The target was a PepSY domain-containing protein from Gammaproteobacteria.

Target sequence: MKFRFATILLLAAFALSSHDADAATLTMKDAIAKVQRETGGKVLSAESKTQGKKTIYRIKVLTRDGQVKIVEVPAED

Starting nanobody binder, numbered sequentially along its chain: QLQLVESGGGLVQAGGSMRLSCAASRNDDIKSIGWHRQAPGKQRELVAKIVDLMIIYADSVKGRFTISRDNTKNTVYLQMNSLKVEDTAVYYCAARLYYDDRWYWGQGTQVTVSS

All structures and effects on binding were predicted by computation, and none was measured.

## Variant 1: I56V and Y57N

The binder substitutions I56V and Y57N were predicted to be severely damaging relative to the starting design, the current lead. In the lead's CDR2, Ile56 rested against target Lys69 and Val71, and Tyr57 formed a backbone hydrogen bond with target Ile70. The variant could not be placed reliably on the target. Valine's shorter side chain may have loosened the packing, but the two effects could not be separated.

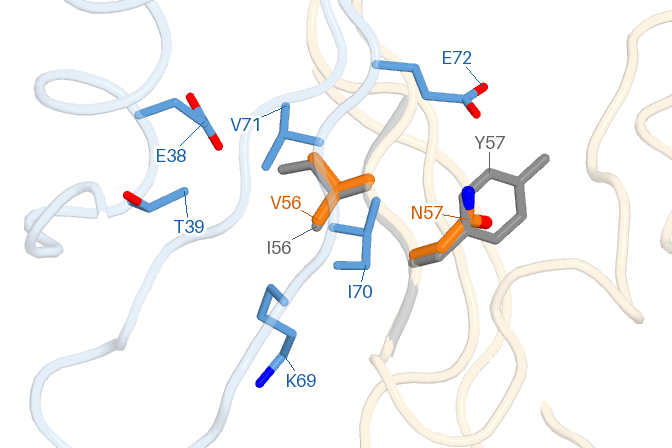
I56V and Y57N overlaid on the lead's pose near target Lys69, Ile70 and Val71, with old side chains gray, new ones orange and target residues blue. In every panel, a dashed line is a polar contact in that particular model; the text goes by what most predictions agree on, which may be fewer bonds.

## Variant 2: N27Y

N27Y came out far behind in the prediction. Binder Asn27, in CDR1, had no consistent contact with the target, yet a large aromatic residue there left the binding geometry uncertain. The contacts did not explain the loss.

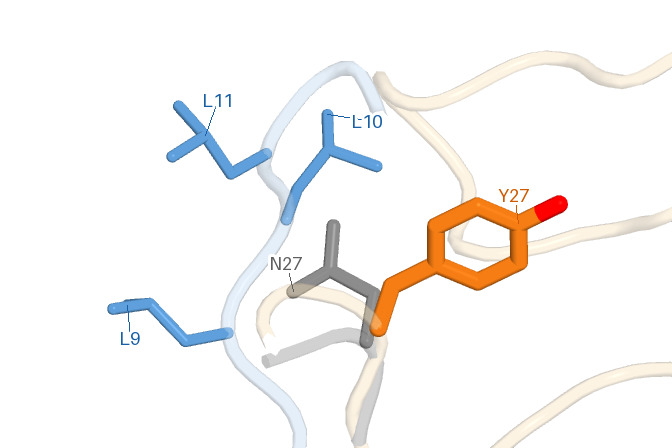
N27Y overlaid on the lead's pose, with target Leu9, Leu10 and Leu11.

## Variant 3: I55H and Y57D

Combining I55H with Y57D was expected to hurt badly. Binder Ile55 and Tyr57 had been hydrogen-bonded, backbone to backbone, to Glu72 and Ile70 of a target strand, and no dependable complex emerged after their replacement. Aspartate is a poor strand former and may have disturbed this pairing, though the histidine could also have contributed.

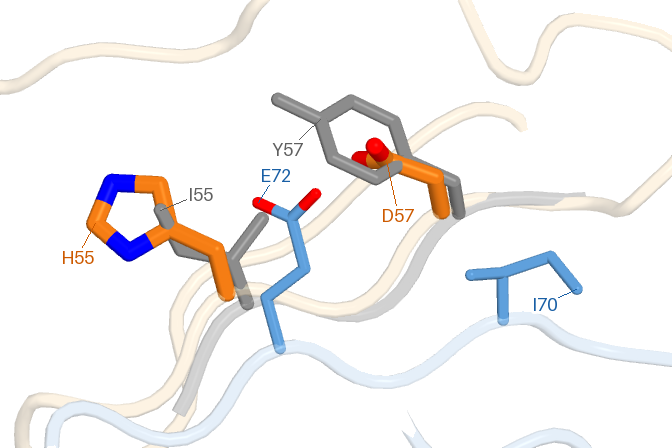
I55H and Y57D superimposed on the lead's pose beside target Ile70 and Glu72.

## Variant 4: N27V

With N27V, predicted affinity decreased sharply. No steady contact of binder Asn27 was at stake, but the variant's placement was unreliable. Since valine and tyrosine both fared poorly, asparagine may have supported the shape of CDR1.

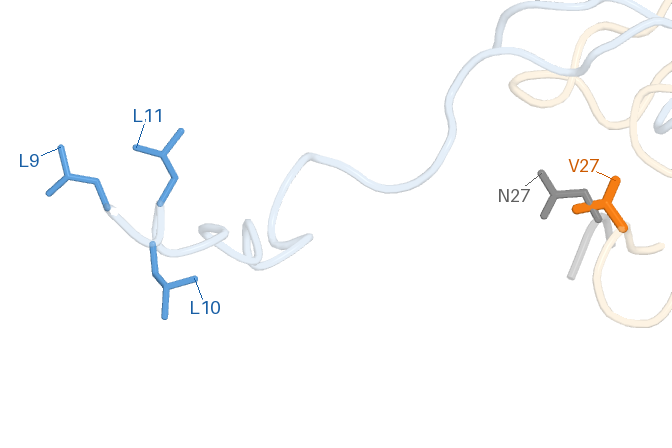
N27V shown with target Leu9, Leu10 and Leu11.

## Variant 5: Y57V

Y57V alone was predicted to be very damaging. Valine could in principle have kept the backbone bond to target Ile70, yet no convincing binding mode was found. The binder's tyrosine side chain therefore seemed to matter in a way that this bond did not reveal.

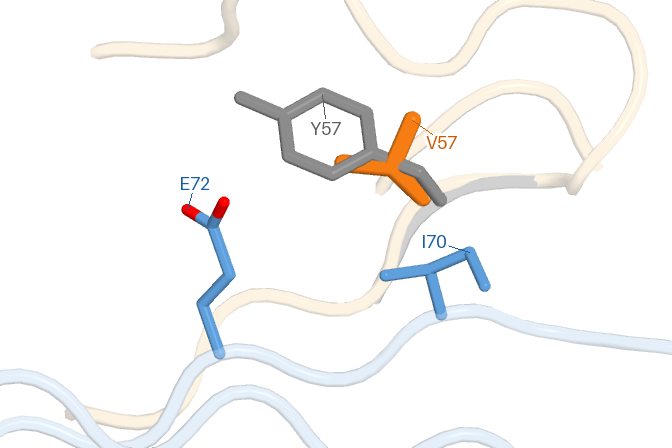
Y57V laid onto the lead's pose near target Ile70 and Glu72.

## Variant 6: I56R and Y57D

The pair I56R and Y57D fell far behind the current lead in the prediction. Both put charges into the binder segment that had lain along target Lys69, Ile70 and Val71, and the new contacts were uncertain. Arginine plausibly suited neither the hydrophobic valine nor the positive lysine, but its effect was not isolated.

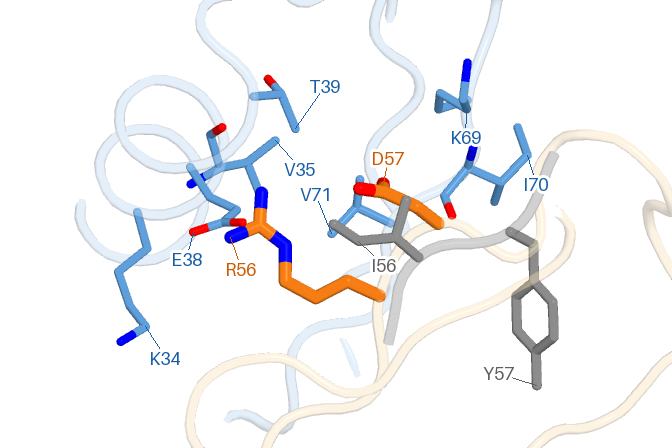
I56R and Y57D overlaid on the lead's pose, with target Glu38, Lys69, Ile70 and Val71.

## Variant 7: M54K and I56L

Predicted affinity decreased steeply with M54K and I56L. Binder Met54 had nestled between the target's helix (Lys34, Val35, Glu38) and strand (Val71, Val73), whereas the variant had no trustworthy placement. Burying a charge among those valines would probably be costly, and leucine may also have altered the fit at binder position 56.

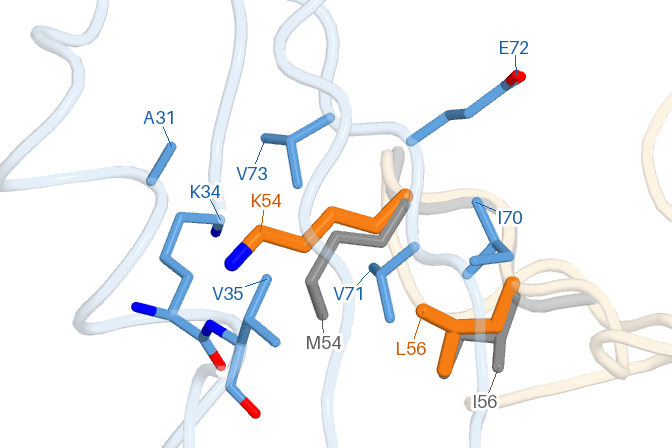
M54K and I56L laid onto the lead's pose among target Lys34, Val35, Val71 and Val73.

## Variant 8: M54I and Y57R

M54I together with Y57R was expected to hurt greatly. The pair changed both the binder methionine that bridged the target's helix and strand and the tyrosine bonded to target Ile70. The resulting complex was too uncertain to show which change mattered more.

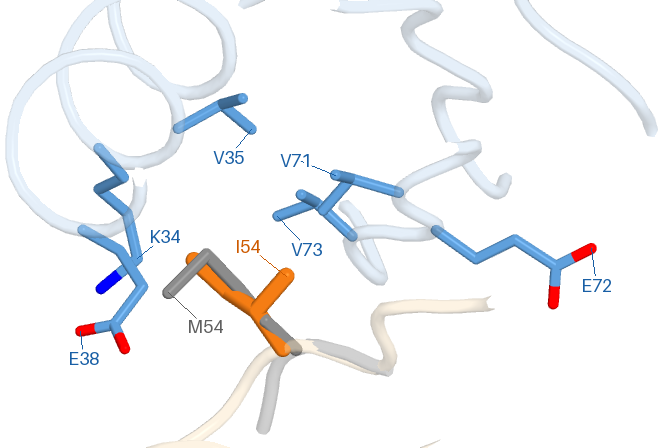
M54I overlaid on the lead's pose near target Lys34, Val35, Glu38, Val71 and Val73.

## Variant 9: Y57L

Y57L came out behind in the prediction, though less drastically than Y57V. The backbone bond to target Ile70 could not be confirmed, because the binder's position was again doubtful. Leucine, longer than valine, perhaps replaced more of tyrosine's hydrophobic bulk.

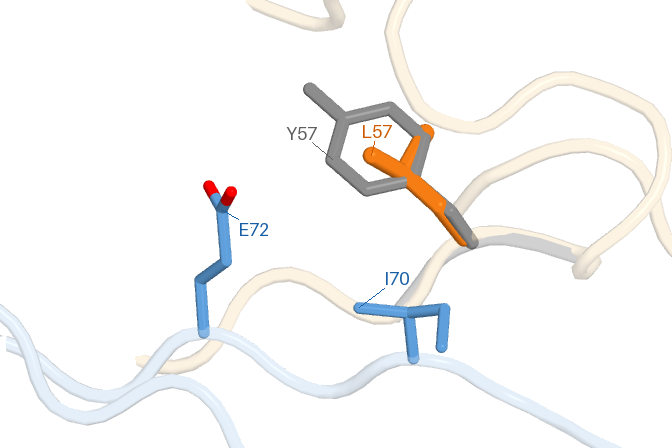
Y57L superimposed on the lead's pose beside target Ile70 and Glu72.

## Variant 10: R26G and K31Y

R26G with K31Y was predicted to be highly damaging. Neither original CDR1 residue touched the target consistently, and the variant gave no reliable complex, so contacts offered no explanation. The loss of two positive charges or a change in loop shape may have been responsible.

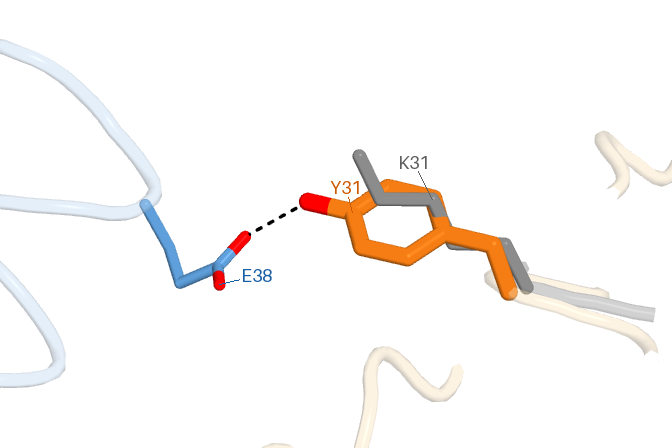
K31Y shown with target Glu38.

## Variant 11: M54I and W103L

A large decrease in predicted affinity followed M54I and W103L. Binder Trp103, in CDR3, had no stable target partner, while Met54 was closely packed against the target. That made M54I the more obvious suspect, but the variant's ill-defined placement could not settle the matter.

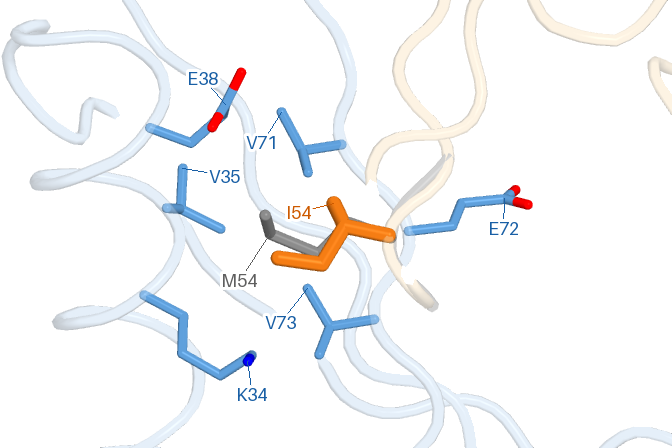
M54I laid onto the lead's pose, with target Val35, Glu38, Val71 and Val73.

## Variant 12: L53V and M54I

L53V plus M54I also came out far behind in the prediction, leaving the starting design as the current lead. Binder Leu53 had leaned on target Pro74 and Asp77, next to the methionine site. Two shorter, beta-branched side chains may have failed to reach their partners, although no credible complex was available to check this.

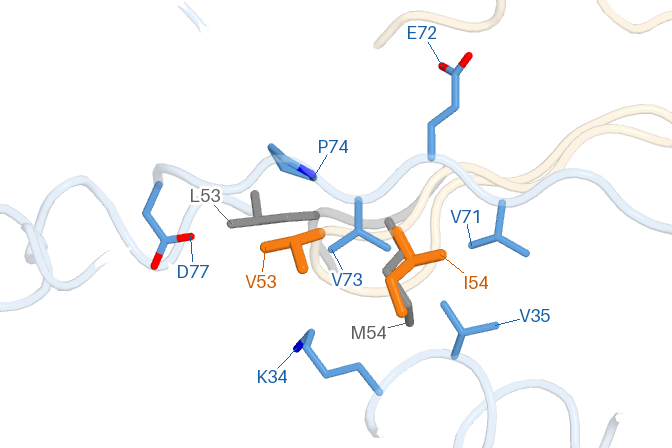
L53V and M54I overlaid on the lead's pose near target Val35, Val73, Pro74 and Asp77.

## Variant 13: D28Y and Y99G

D28Y with Y99G was predicted to be advantageous, and both were carried forward. Neither binder position, in CDR1 and CDR3 respectively, held a steady target contact before or after. The binder shifted on the target, however, and its framework Lys62 moved away from target Arg58. This separated two positive charges, but it did not establish the cause of the gain or which substitution supplied it.

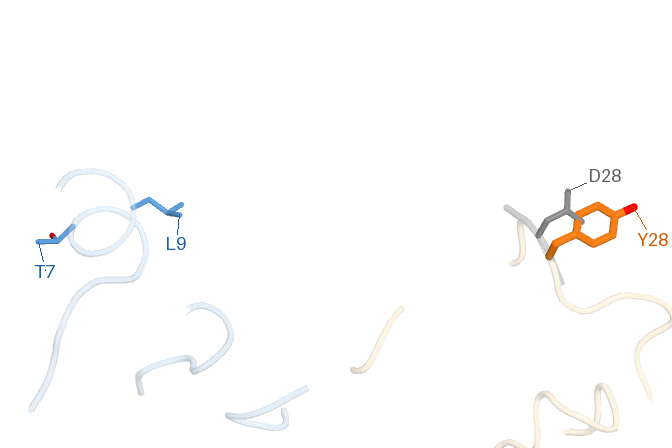
D28Y shown with target Thr7 and Leu9.

## Variant 14: I33M

Predicted affinity increased with I33M, which joined the current lead. This CDR1 position had no persistent target contact as either residue, suggesting an effect on the binder's own packing. Binder Lys62 also returned to target Arg58, so separating those charges was evidently not required for a better prediction.

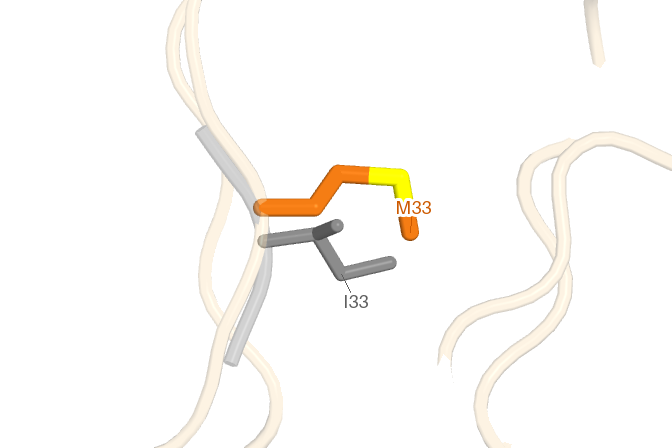
I33M, with no target residue near enough to be drawn.

## Variant 15: I56Y

I56Y was expected to hurt severely and was not kept. Binder Ile56 had fitted against target Lys69 and Val71, and with tyrosine the complex became unreliable. The ring was probably a poor fit for that space. Variants with valine, leucine or arginine here had also fared badly, though each carried a second substitution.

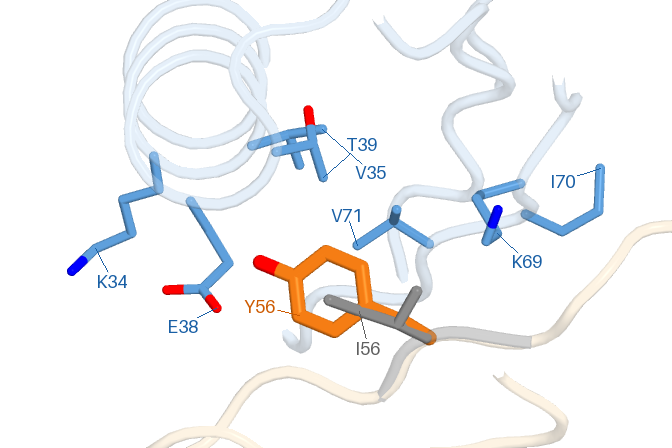
I56Y superimposed on the lead's pose among target Val35, Glu38, Thr39, Lys69 and Val71.

## Variant 16: W103E

W103E came out ahead in the prediction and was retained. Neither tryptophan nor glutamate at this CDR3 position engaged the target steadily. Exchanging a large aromatic group for a negative charge may have changed the loop's conformation or the binder's electrostatics, but the contacts gave no answer.

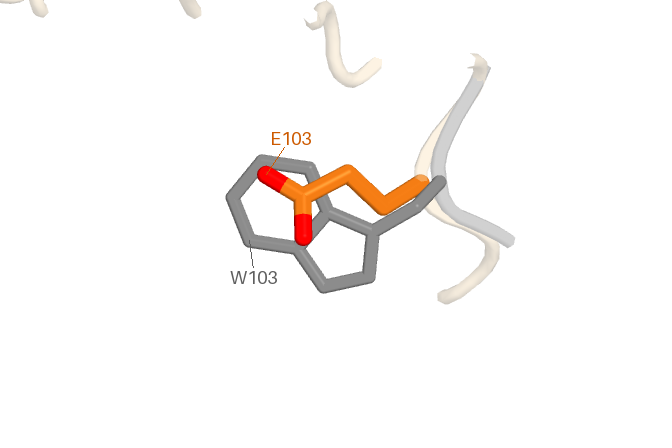
W103E, with no target residue within drawing range.

## Variant 17: L53I and R102P

L53I and R102P together were expected to help, and both entered the current lead. Binder Ile53 kept leucine's contact with target Pro74 but exchanged Asp77 for Lys34 on the target helix. Binder Pro102, like the arginine before it, made no regular target contact, though it may have stiffened CDR3. Either substitution could have produced the gain.

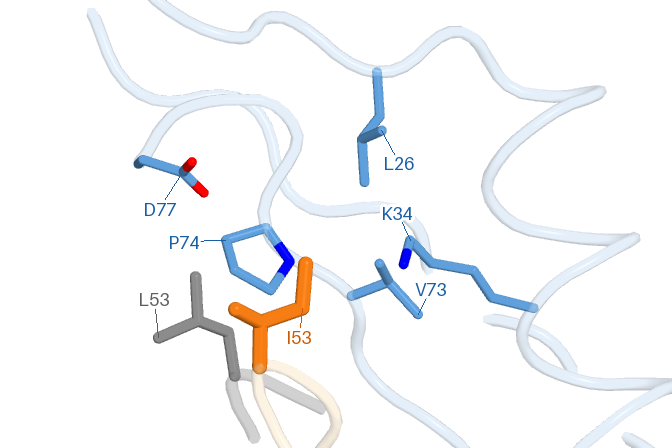
L53I shown with target Leu26, Lys34, Val73, Pro74 and Asp77.

## Variant 18: M54I

On its own, M54I was predicted to be damaging, and the lead kept its methionine. Binder Ile54 still touched target Lys34 but lost Val35, Glu38, Val71 and Val73. The salt bridge from binder Lys49 to target Glu38 also disappeared, as did the packing of binder Lys62 against target Glu72. Methionine's long, flexible chain apparently filled a site that branched isoleucine could not, consistent with the poor results of the paired variants containing M54I.

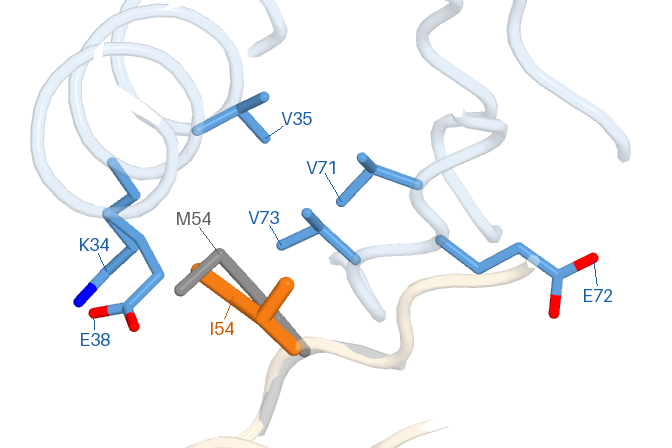
M54I shown with target Lys34, Val35, Glu38, Val71, Glu72 and Val73.

## The final design

Variant 17 was the best overall and stood far ahead of the starting design in the prediction. It carried D28Y, I33M, L53I, Y99G, R102P and W103E, and its interface was modelled with confidence.

Final sequence: QLQLVESGGGLVQAGGSMRLSCAASRNYDIKSMGWHRQAPGKQRELVAKIVDIMIIYADSVKGRFTISRDNTKNTVYLQMNSLKVEDTAVYYCAARLYGDDPEYWGQGTQVTVSS

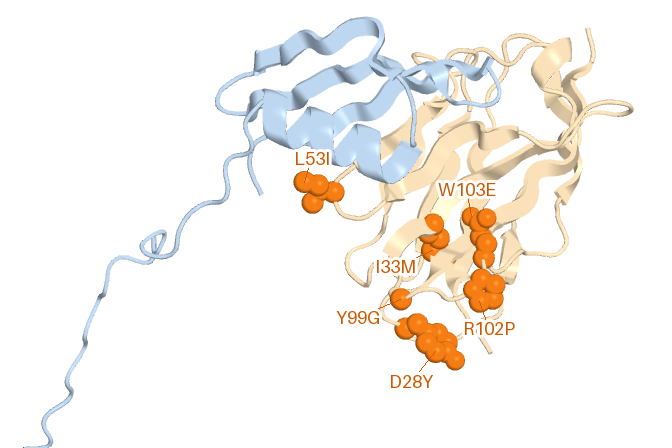
The whole final complex, with the target pale blue, the binder pale orange and side chains that differ from the start as orange spheres.

## What the target wants from a binder

The predictions favored a binder whose CDR2 and adjoining framework paired with a target strand, through backbone bonds from binder Ile55, Tyr57 and Asp59 to target Glu72, Ile70 and Val68. They also favored well-fitted hydrophobic side chains on the binder: flexible Met54 between the target's helix and strand, compact Ile56 against target Lys69 and Val71, and Ile53 against target Lys34 and Pro74. Binder Leu46 and Val51 added packing, while its positive Lys49 and Lys62 formed salt bridges with target Glu38 and Glu72.

Every variant that replaced binder Met54, Ile55, Ile56 or Tyr57 lost predicted affinity, although Ile55 was never changed alone. The clearest things to avoid were beta-branching at position 54, aromatic bulk at 56 and loss of the tyrosine at 57. Away from the interface, the predictions favored keeping binder Asn27 and placing methionine at 33 and glutamate at 103. Most retained substitutions made no steady target contact, so the favored pattern was a preserved CDR2 core with selective changes in CDR1 and CDR3.